The target was a bacterial NIF system FeS cluster assembly NifU C-terminal domain-containing protein.

Target sequence: MAIARRVEEALSDVRRALVADGYELAVQDLPGGTLRIQIEAGPQACAECLVPKEVMLEILRASLDGLFHVGTLELLYPGDVSQMNGGDHA

Starting nanobody sequence: QVQLQESGGGLVQPGGSLRLSCAASGTTFSLKNMGWYRQAPGKERELVASILGKSNTVYAESVEGRFTISRDNVKNTLYLQMNSLKPEDTAMYYCRDFYSGSWGQGTQVTVSS

The predicted pose of the binder on its target:
Amino acid sequence: MAIARRVEEALSDVRRALVADGYELAVQDLPGGTLRIQIEAGPQACAECLVPKEVMLEILRASLDGLFHVGTLELLYPGDVSQMNGGDHA
Amino acid sequence: QVQLQESGGGLVQPGGSLRLSCAASGTTFSLKNMGWYRQAPGKERELVASILGKSNTVYAESVEGRFTISRDNVKNTLYLQMNSLKPEDTAMYYCRDFYSGSWGQGTQVTVSS
Repeated sequence: MAIARRVEEALSDVRRALVADGYELAVQDLPGGTLRIQIEAGPQACAECLVPKEVMLEILRASLDGLFHVGTLELLYPGDVSQMNGGDHA
Repeated sequence: QVQLQESGGGLVQPGGSLRLSCAASGTTFSLKNMGWYRQAPGKERELVASILGKSNTVYAESVEGRFTISRDNVKNTLYLQMNSLKPEDTAMYYCRDFYSGSWGQGTQVTVSS
């Protein structure tokens, strides 16, 4: 519970940047110590504004430094969302 | 083909300030998605500040409140204002254009008493 609040605070700048360019950022704390970060394009998303995925991972790791001792940070970009819909995206 | 050249590094006392510049040139590029990295001896290169999209900035926790990234789109130049410098900020500093993946040559910042 405390880690989720601190994660949201650490990601506030990244979220603000993404929202300004028409994207949404969602955070899920999954079993097994995986933190899933999902970025979705809204109706007016600026595709050329979104950095390559590896760069976004670097940004997220820098923002979460000191908070992230779990084994995996999982980043999903808009093109990745179809993988989740195999289990019906609720 | 983006070319990046950093400048403004130097030797400074703890508590001092420096302003780094990264001049960008070459083919079409966007200053929308660029960042500053640093690499201290014996350590991996780390991202310290980035500018994303239209005007939003993101900082590593270790430099938050002390460093400010900015850009001048007329001059095609990215800046890093570094205040309240500490010995652990000693590193080679690089700018990077996130879309092209291009790196600059680096500029040395040394903070020592």

Every structure and binding outcome described here was computed rather than measured by experiment.

## Step 1: N33W/F98L

Following N33W/F98L, the target was predicted to be bound less well than by the parent sequence, here the starting nanobody. In the parent, numbered sequentially along each chain, Asn33 of CDR1 hydrogen-bonded to the backbone of target Cys49 and lay against Val51, while Phe98 of CDR3 covered target Val51 and Val55. The variant could not be placed reliably on the target, so its contacts offered no explanation. Neither substitution was kept.

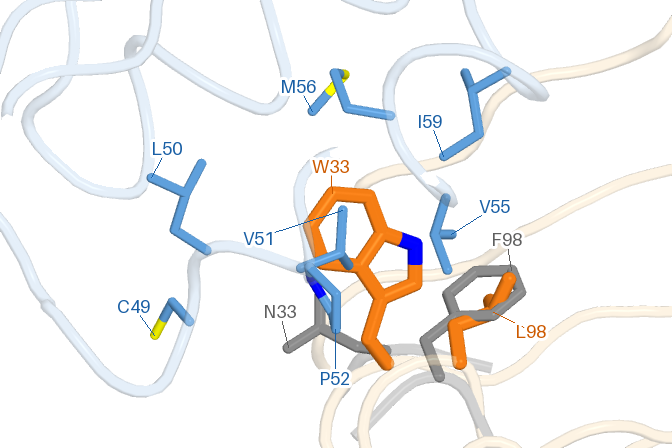
N33W/F98L overlaid on the parent pose, with old side chains gray, new ones orange, and target residues, including Cys49, Val51 and Val55, blue. Dashes in these pictures mark polar contacts in a single prediction; the text follows the consensus of the predictions, so the two can differ.

## Step 2: N56T/V58I

Variant N56T/V58I had a higher predicted affinity than the parent sequence. In CDR2, Asn56 had rested on target Arg16 and Ala17, whereas Thr56 met Asp13 and Ala17. Binder Ile58 retained valine's contacts with target Val14 and Ile59, though not Asp13, and binder Lys32 gained a salt bridge to target Asp21. Isoleucine's extra carbon may have filled the hydrophobic patch better, but its effect could not be separated from that of Thr56. Both were carried forward.

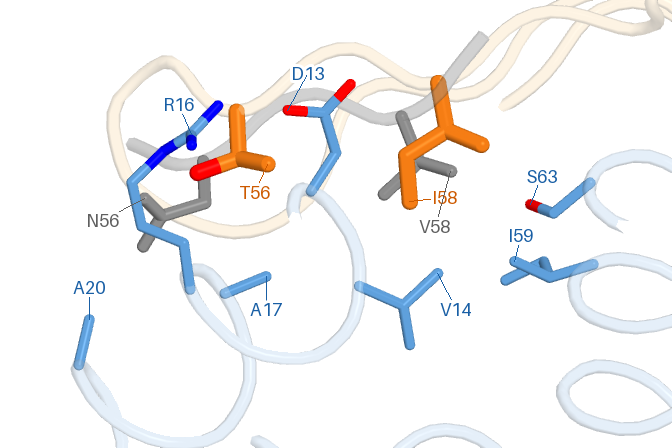
N56T/V58I beside target Asp13, Val14, Arg16, Ala17 and Ile59.

## Step 3: N33L

Were N33L adopted, the target was expected to be held far more weakly, so the parent sequence stood. Leucine is branched much like asparagine, but it is bulkier and cannot form the side-chain hydrogen bond to the backbone of target Cys49. With no dependable model of the new complex, either the added bulk or the lost polarity could have been responsible.

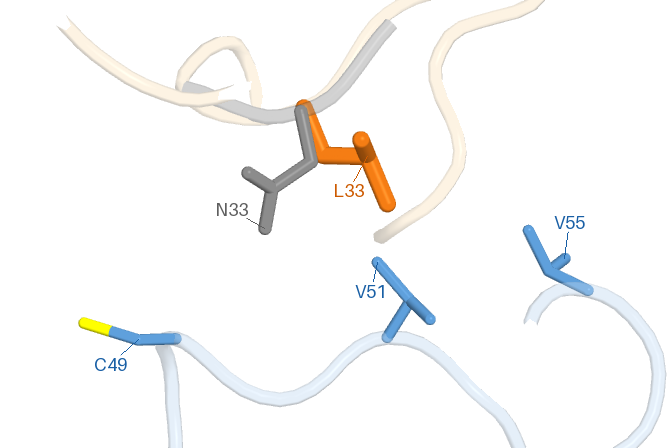
N33L overlaid on the parent pose near target Cys49, Val51 and Val55.

## Step 4: G53S/T56N

The G53S/T56N form of the binder was predicted to grip the target far more tightly. In CDR2, Gly53 had made no lasting contact, but Ser53 hydrogen-bonded to target Asp21 and touched Cys49. The restored Asn56 kept target Ala17 and gave up Asp13. Elsewhere, binder Lys54 reached target Ala20, and the backbones of binder Glu61 and target Ala62 formed a hydrogen bond.

There were apparent costs: the binder lost the Lys32 salt bridge and the packing of Leu52, and its Glu64 approached the similarly charged target Asp13. A small hydroxyl donor suits a carboxylate, which made Ser53 a plausible, though unproven, source of the gain. The double variant became the parent sequence.

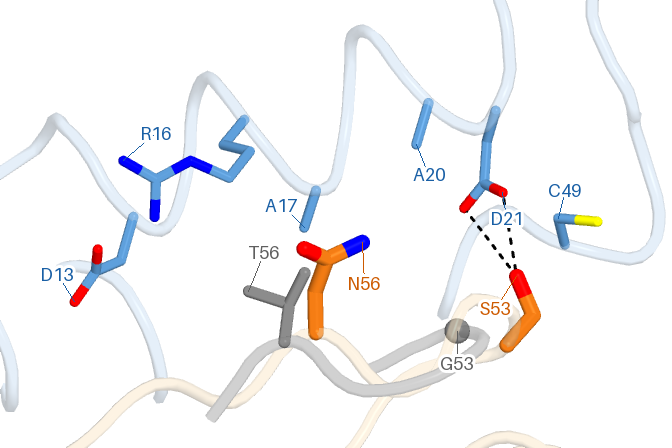
G53S/T56N with target Asp13, Ala17, Ala20, Asp21 and Cys49.

## Step 5: N56R/R96N

After N56R/R96N, modelled binding was far worse than for the parent sequence. Binder Arg56 lay against target Arg16 and Ala17, bringing positive charges together. In CDR3, Arg96 had formed a salt bridge with target Glu58, whereas the short, neutral Asn96 found no stable partner. Either electrostatic change could have outweighed the new packing of binder Tyr99 on target Val51 and Pro52. The pair was discarded.

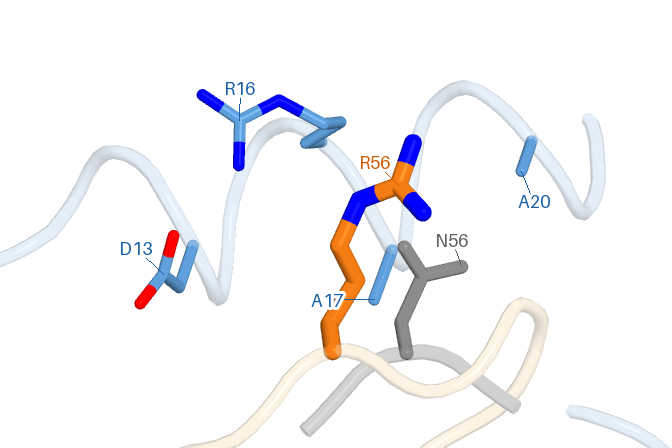
N56R near target Asp13, Arg16, Ala17 and Ala20.

## Step 6: S53Y/I58W

Variant S53Y/I58W had a much lower computed affinity than the parent sequence and was set aside. Binder Ser53 had bonded to target Asp21, and binder Ile58 now sat against target Asp13, Val14 and Ile59 in the parent. Large aromatic rings may have overfilled either site, although no trustworthy pose emerged to show it.

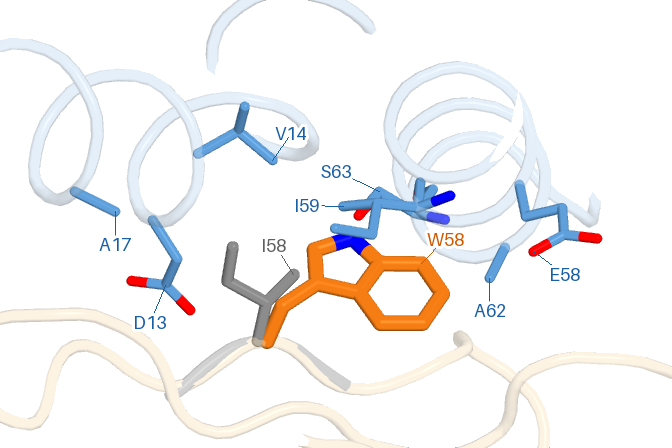
I58W overlaid on the parent pose among target Asp13, Val14, Ile59 and Ala62.

## Step 7: Y99Q

With Y99Q adopted, the target was expected to be held more tightly. In the parent sequence, Tyr99 of CDR3 only grazed target Glu48, whereas Gln99 hydrogen-bonded to the backbone of target Leu50. Loops often leave backbone groups free to pair, and a flexible amide appeared to suit this one better than a poorly engaged ring. This gain belonged to a single substitution, which joined the parent sequence.

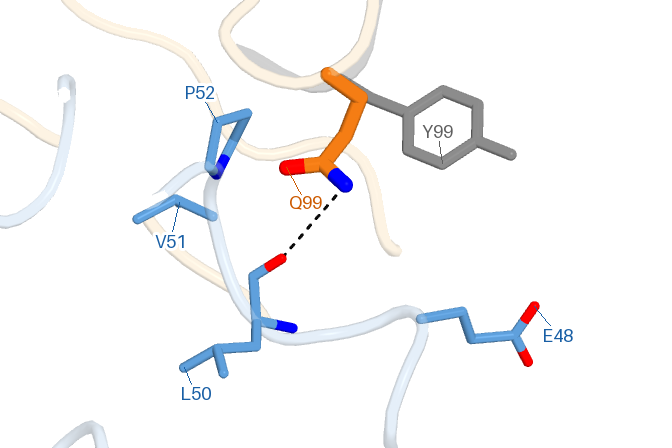
Y99Q beside target Glu48, Leu50, Val51 and Pro52.

## Step 8: N33W/F98L

The N33W/F98L form of the updated binder was predicted to grip the target far less tightly and was dropped. Trp33 exchanged the hydrogen bond to target Cys49 for packing across Ala17, Leu18, Val51, Met56 and Ile59, while binder Leu98 kept target Val55 but lost Val51. The binder shifted. Its Leu52 gained target Ala17, but its Ser53 left target Cys49 and its Lys54 left target Ala20 and Asp21. Broader contact at one position seemed to come at the expense of CDR2.

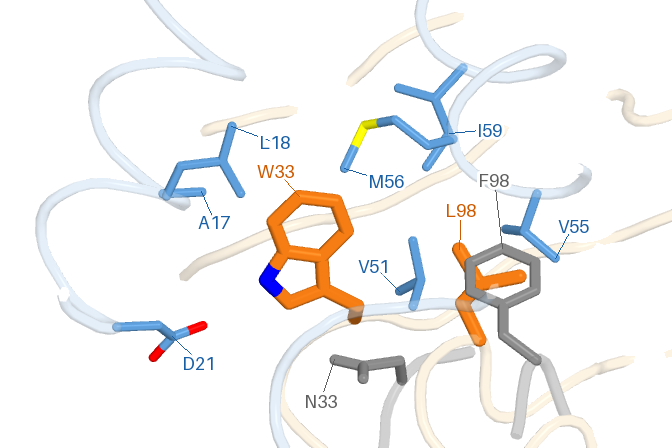
N33W/F98L with target Ala17, Leu18, Val51, Val55, Met56 and Ile59.

## Step 9: N33W/S55G

Following N33W/S55G, the target was predicted to be bound far less well than by the parent sequence, which was retained. Trp33 occupied the same hydrophobic surface and also hydrogen-bonded to target Asp21, while CDR2 position 55 made no sustained contact as serine or glycine. In the shifted complex, binder Leu52 gained target Val14 and Ala17, and binder Asn56 traded target Ala17 for the backbone of Asp13. These gains apparently did not offset the binder's lost contacts with target Cys49 or the broken salt bridge from its Lys54 to target Asp21.

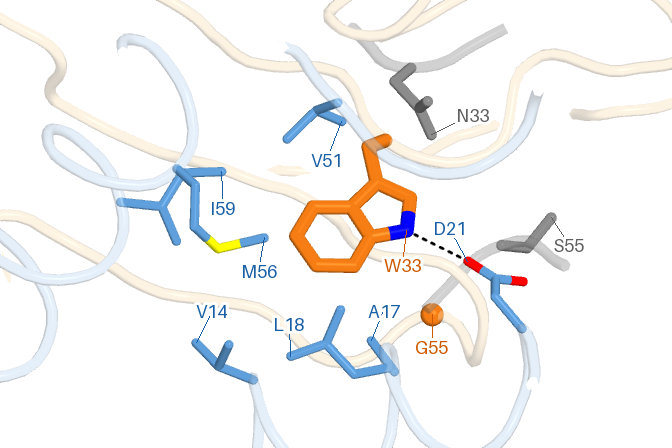
N33W/S55G with target Val14, Ala17, Leu18, Asp21 and Val51.

## Step 10: L31Y/Q99M

Variant L31Y/Q99M showed lower predicted affinity than the parent sequence and was not kept. Position 31 in CDR1 had no regular target partner before or after. Met99, lacking glutamine's amide, lost the hydrogen bond to target Leu50, and binder Ser53 slipped off target Cys49. The missing hydrogen bond was a likely cause, although a contribution from Tyr31 could not be excluded.

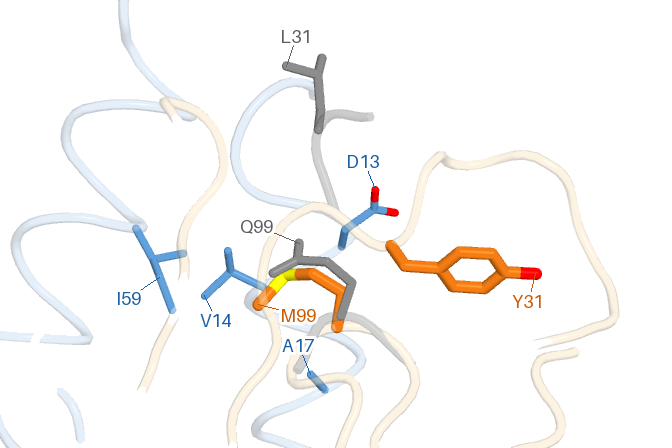
L31Y/Q99M, with the parent overlaid on the variant pose, and target Asp13, Val14, Ala17 and Ile59.

## Step 11: S55G/F98L

Were S55G/F98L adopted, the target was expected to be held more weakly, so neither substitution advanced. Binder position 55 again had no persistent contact. The nanobody took up a different pose, in which its Leu98 met target Ile59 instead of the Val51 and Val55 covered by phenylalanine. A broad ring may have spanned those valines better, but glycine could also have loosened CDR2.

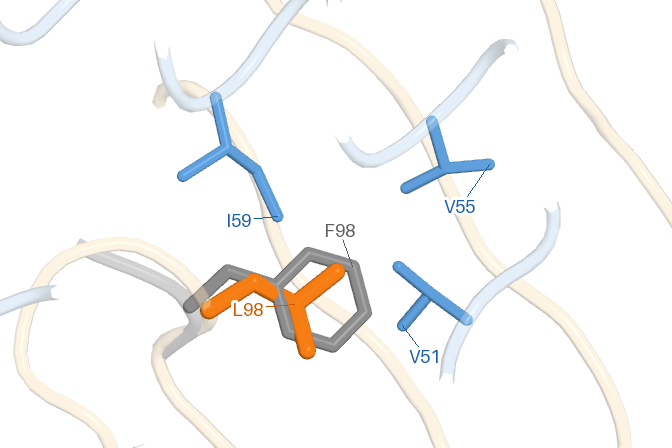
F98L, with the parent overlaid on the variant pose, near target Val51, Val55 and Ile59.

## Step 12: N33Y/I58N

The N33Y/I58N form had a far weaker predicted grip on the target and was rejected. It put a large ring where binder Asn33 had met target Cys49 and Val51, and a polar amide where binder Ile58 had covered target Val14 and Ile59. Crowding and lost hydrophobic packing were both plausible, but the modelled complex was too uncertain to distinguish them.

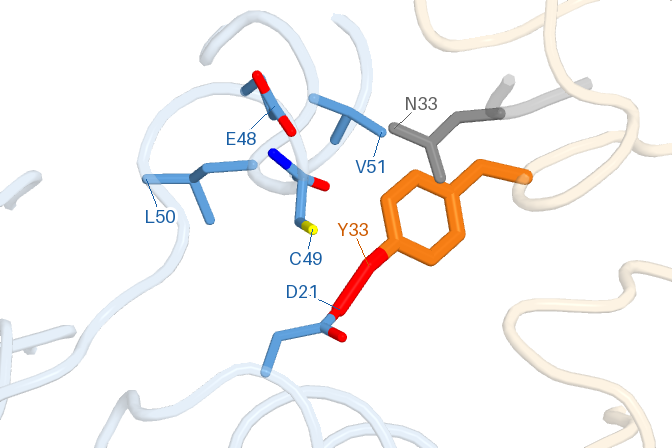
N33Y with target Asp21, Glu48, Cys49, Leu50 and Val51.

## Step 13: N33W

After N33W alone, computed binding was far worse than for the parent sequence. Trp33 again abandoned the backbone of target Cys49 and spread over Ala17, Leu18, Val51, Met56 and Ile59. As the pose moved, binder Leu52 and Ile58 gained packing, but binder Ser53 lost target Asp21 and Cys49, and binder Lys54 lost target Ala20. Tryptophan was thus sufficient for a large loss, probably because its bulk displaced the neighbouring CDR2 contacts. Asn33 stayed.

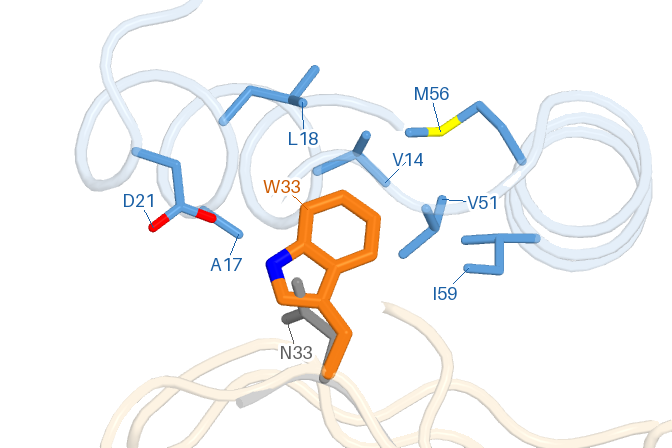
N33W, with the parent overlaid on the variant pose, among target Ala17, Leu18, Asp21, Val51, Met56 and Ile59.

## Step 14: I58R

Variant I58R fell far below the parent sequence in predicted affinity and was discarded. Binder Ile58 had contacted target Asp13, so a positive charge might have seemed attractive, but it had also covered target Val14 and Ile59. A long, charged side chain probably suited that nonpolar patch poorly. No reliable placement was obtained to confirm this.

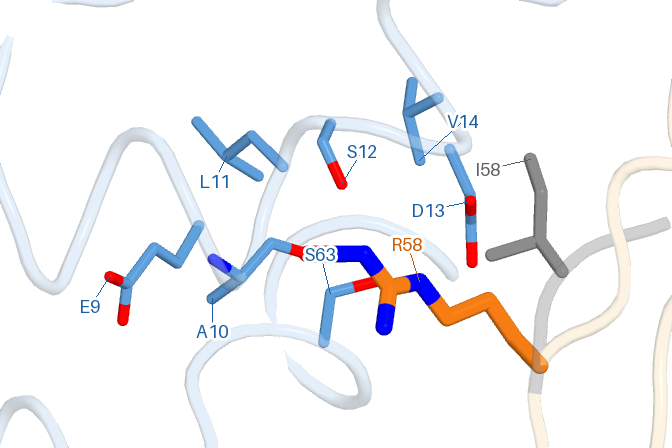
I58R with target Glu9, Ala10, Asp13, Val14 and Ser63.

## Step 15: L31R

With L31R in place, the target was expected to be held about equally tightly. Neither leucine nor arginine at this CDR1 position engaged the target consistently, which probably explained why so large a change in chemistry mattered so little. The parent sequence kept Leu31.

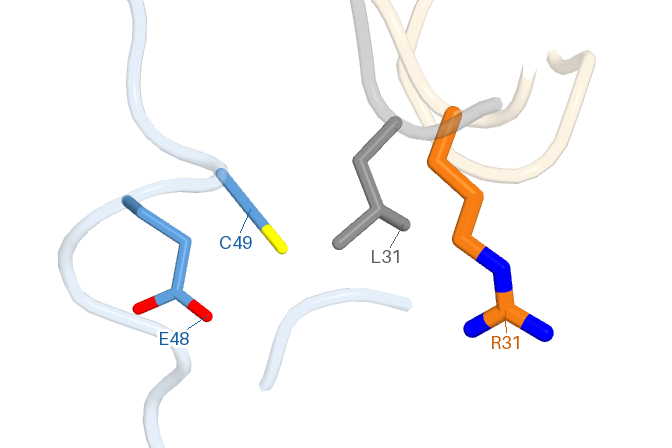
L31R with target Glu48 and Cys49.

## Step 16: R96P

The R96P form was predicted to grip the target far less tightly and was not carried forward. Proline could not replace the salt bridge from binder Arg96 to target Glu58, and its constrained backbone may also have distorted the base of CDR3. The variant yielded no credible pose, but the result agreed with step 5, where removal of this arginine also accompanied a large loss.

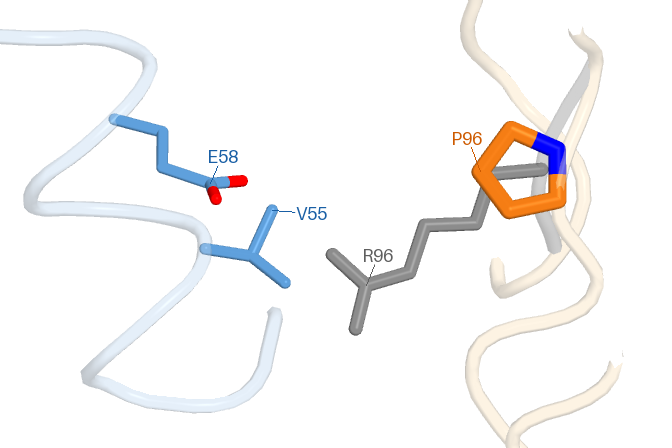
R96P overlaid on the parent pose near target Val55 and Glu58.

## Step 17: S50R/S53T

Following S50R/S53T, the target was predicted to be bound far less well, and both serines were retained. In CDR2, Ser50 had only brushed target Ile59, while Ser53 had engaged target Asp21 and Cys49. Threonine preserves a hydroxyl but adds a methyl branch, and arginine adds much bulk and a charge. Arginine was the more drastic change, but without a well-defined complex the loss could not be assigned to either.

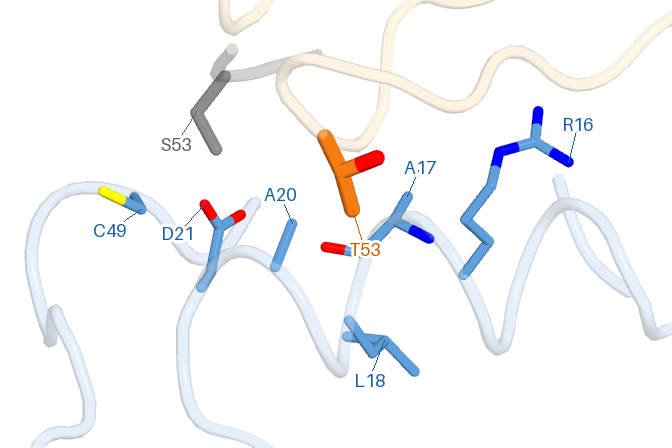
S53T overlaid on the parent pose near target Ala17, Ala20, Asp21 and Cys49.

## Step 18: S50A

Variant S50A had a lower modelled affinity than the parent sequence and was dropped. Ala50, like serine, made only marginal contact with target Ile59, so the direct contacts did not explain the result. Elsewhere, binder Leu52 gained target Ala17 and Ile59, while binder Leu47, Ser53 and Lys54 lost their packing on target Glu58, Cys49 and Ala20, respectively. The serine hydroxyl may have helped to position the surrounding binder surface.

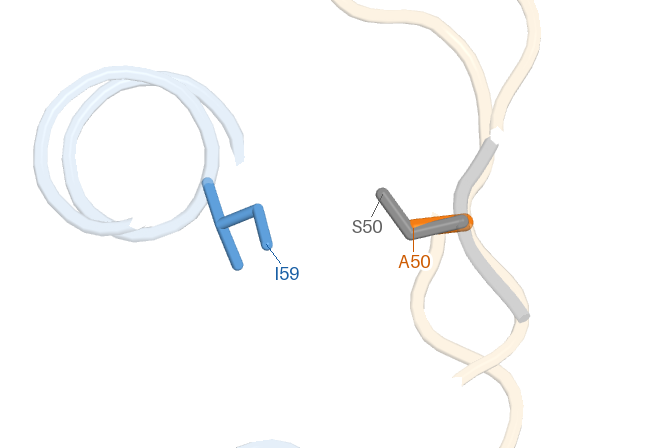
S50A beside target Ile59.

## Step 19: N33S

Were N33S adopted, the target was expected to be held about as tightly as by the parent sequence. Binder Ser33 merely skimmed target Cys49 and Val51, without asparagine's hydrogen bond. That bond therefore appeared dispensable, suggesting that the losses with leucine and tryptophan arose from placing larger, more hydrophobic groups in a confined site. As serine offered no clear gain, Asn33 remained.

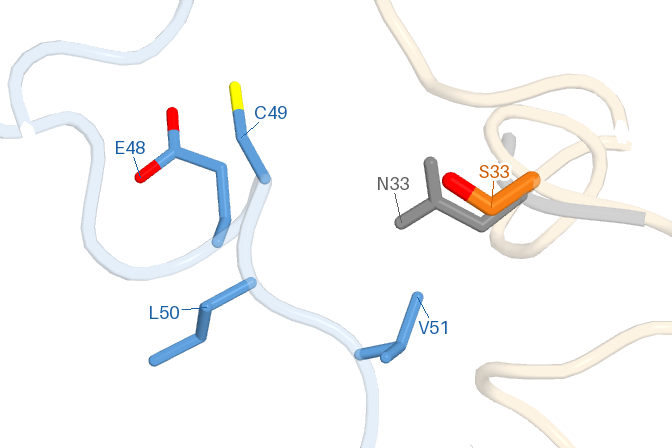
N33S beside target Glu48, Cys49, Leu50 and Val51.

## The final design and the target's preferences

The best design was the one reached in step 7. It carried G53S/V58I/Y99Q, position 56 having returned to asparagine, and was predicted to bind far better than the starting nanobody, with a confidently modelled interface.

Final sequence: QVQLQESGGGLVQPGGSLRLSCAASGTTFSLKNMGWYRQAPGKERELVASILSKSNTIYAESVEGRFTISRDNVKNTLYLQMNSLKPEDTAMYYCRDFQSGSWGQGTQVTVSS

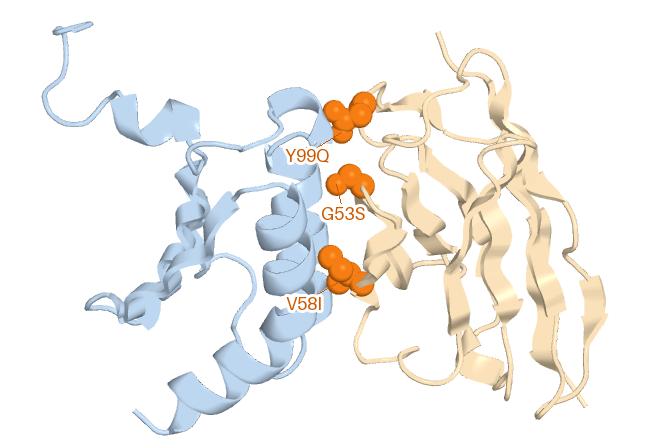
The whole final complex, with the target pale blue, the binder pale orange and side chains that differ from the start as orange spheres.

The predictions favored polar groups facing target Asp21 and the loop around Cys49. Binder Ser53 and Lys54 met target Asp21 with a hydroxyl and a positive charge, binder Asn56 hydrogen-bonded to target Arg16, and binder Gln99 offered an amide to the backbone of target Leu50. Binder position 33 did best with a compact polar residue, asparagine or serine, and position 50 with serine.

On the target's helices and adjoining nonpolar surface, the favored design placed aliphatic Ile58 over target Val14 and Ile59, and aromatic Phe98 over target Val51 and Val55, although Phe98 was never varied alone. Target Glu58 was paired with the positive charge of binder Arg96, supported by framework Tyr37 and Leu47.

The predictions disfavored bulky hydrophobic residues at binder position 33, arginine at 58 and the loss of Arg96. Paired substitutions also cautioned, less conclusively, against enlarging binder positions 50 or 53, putting tryptophan or asparagine at 58, and placing a positive charge beside target Arg16.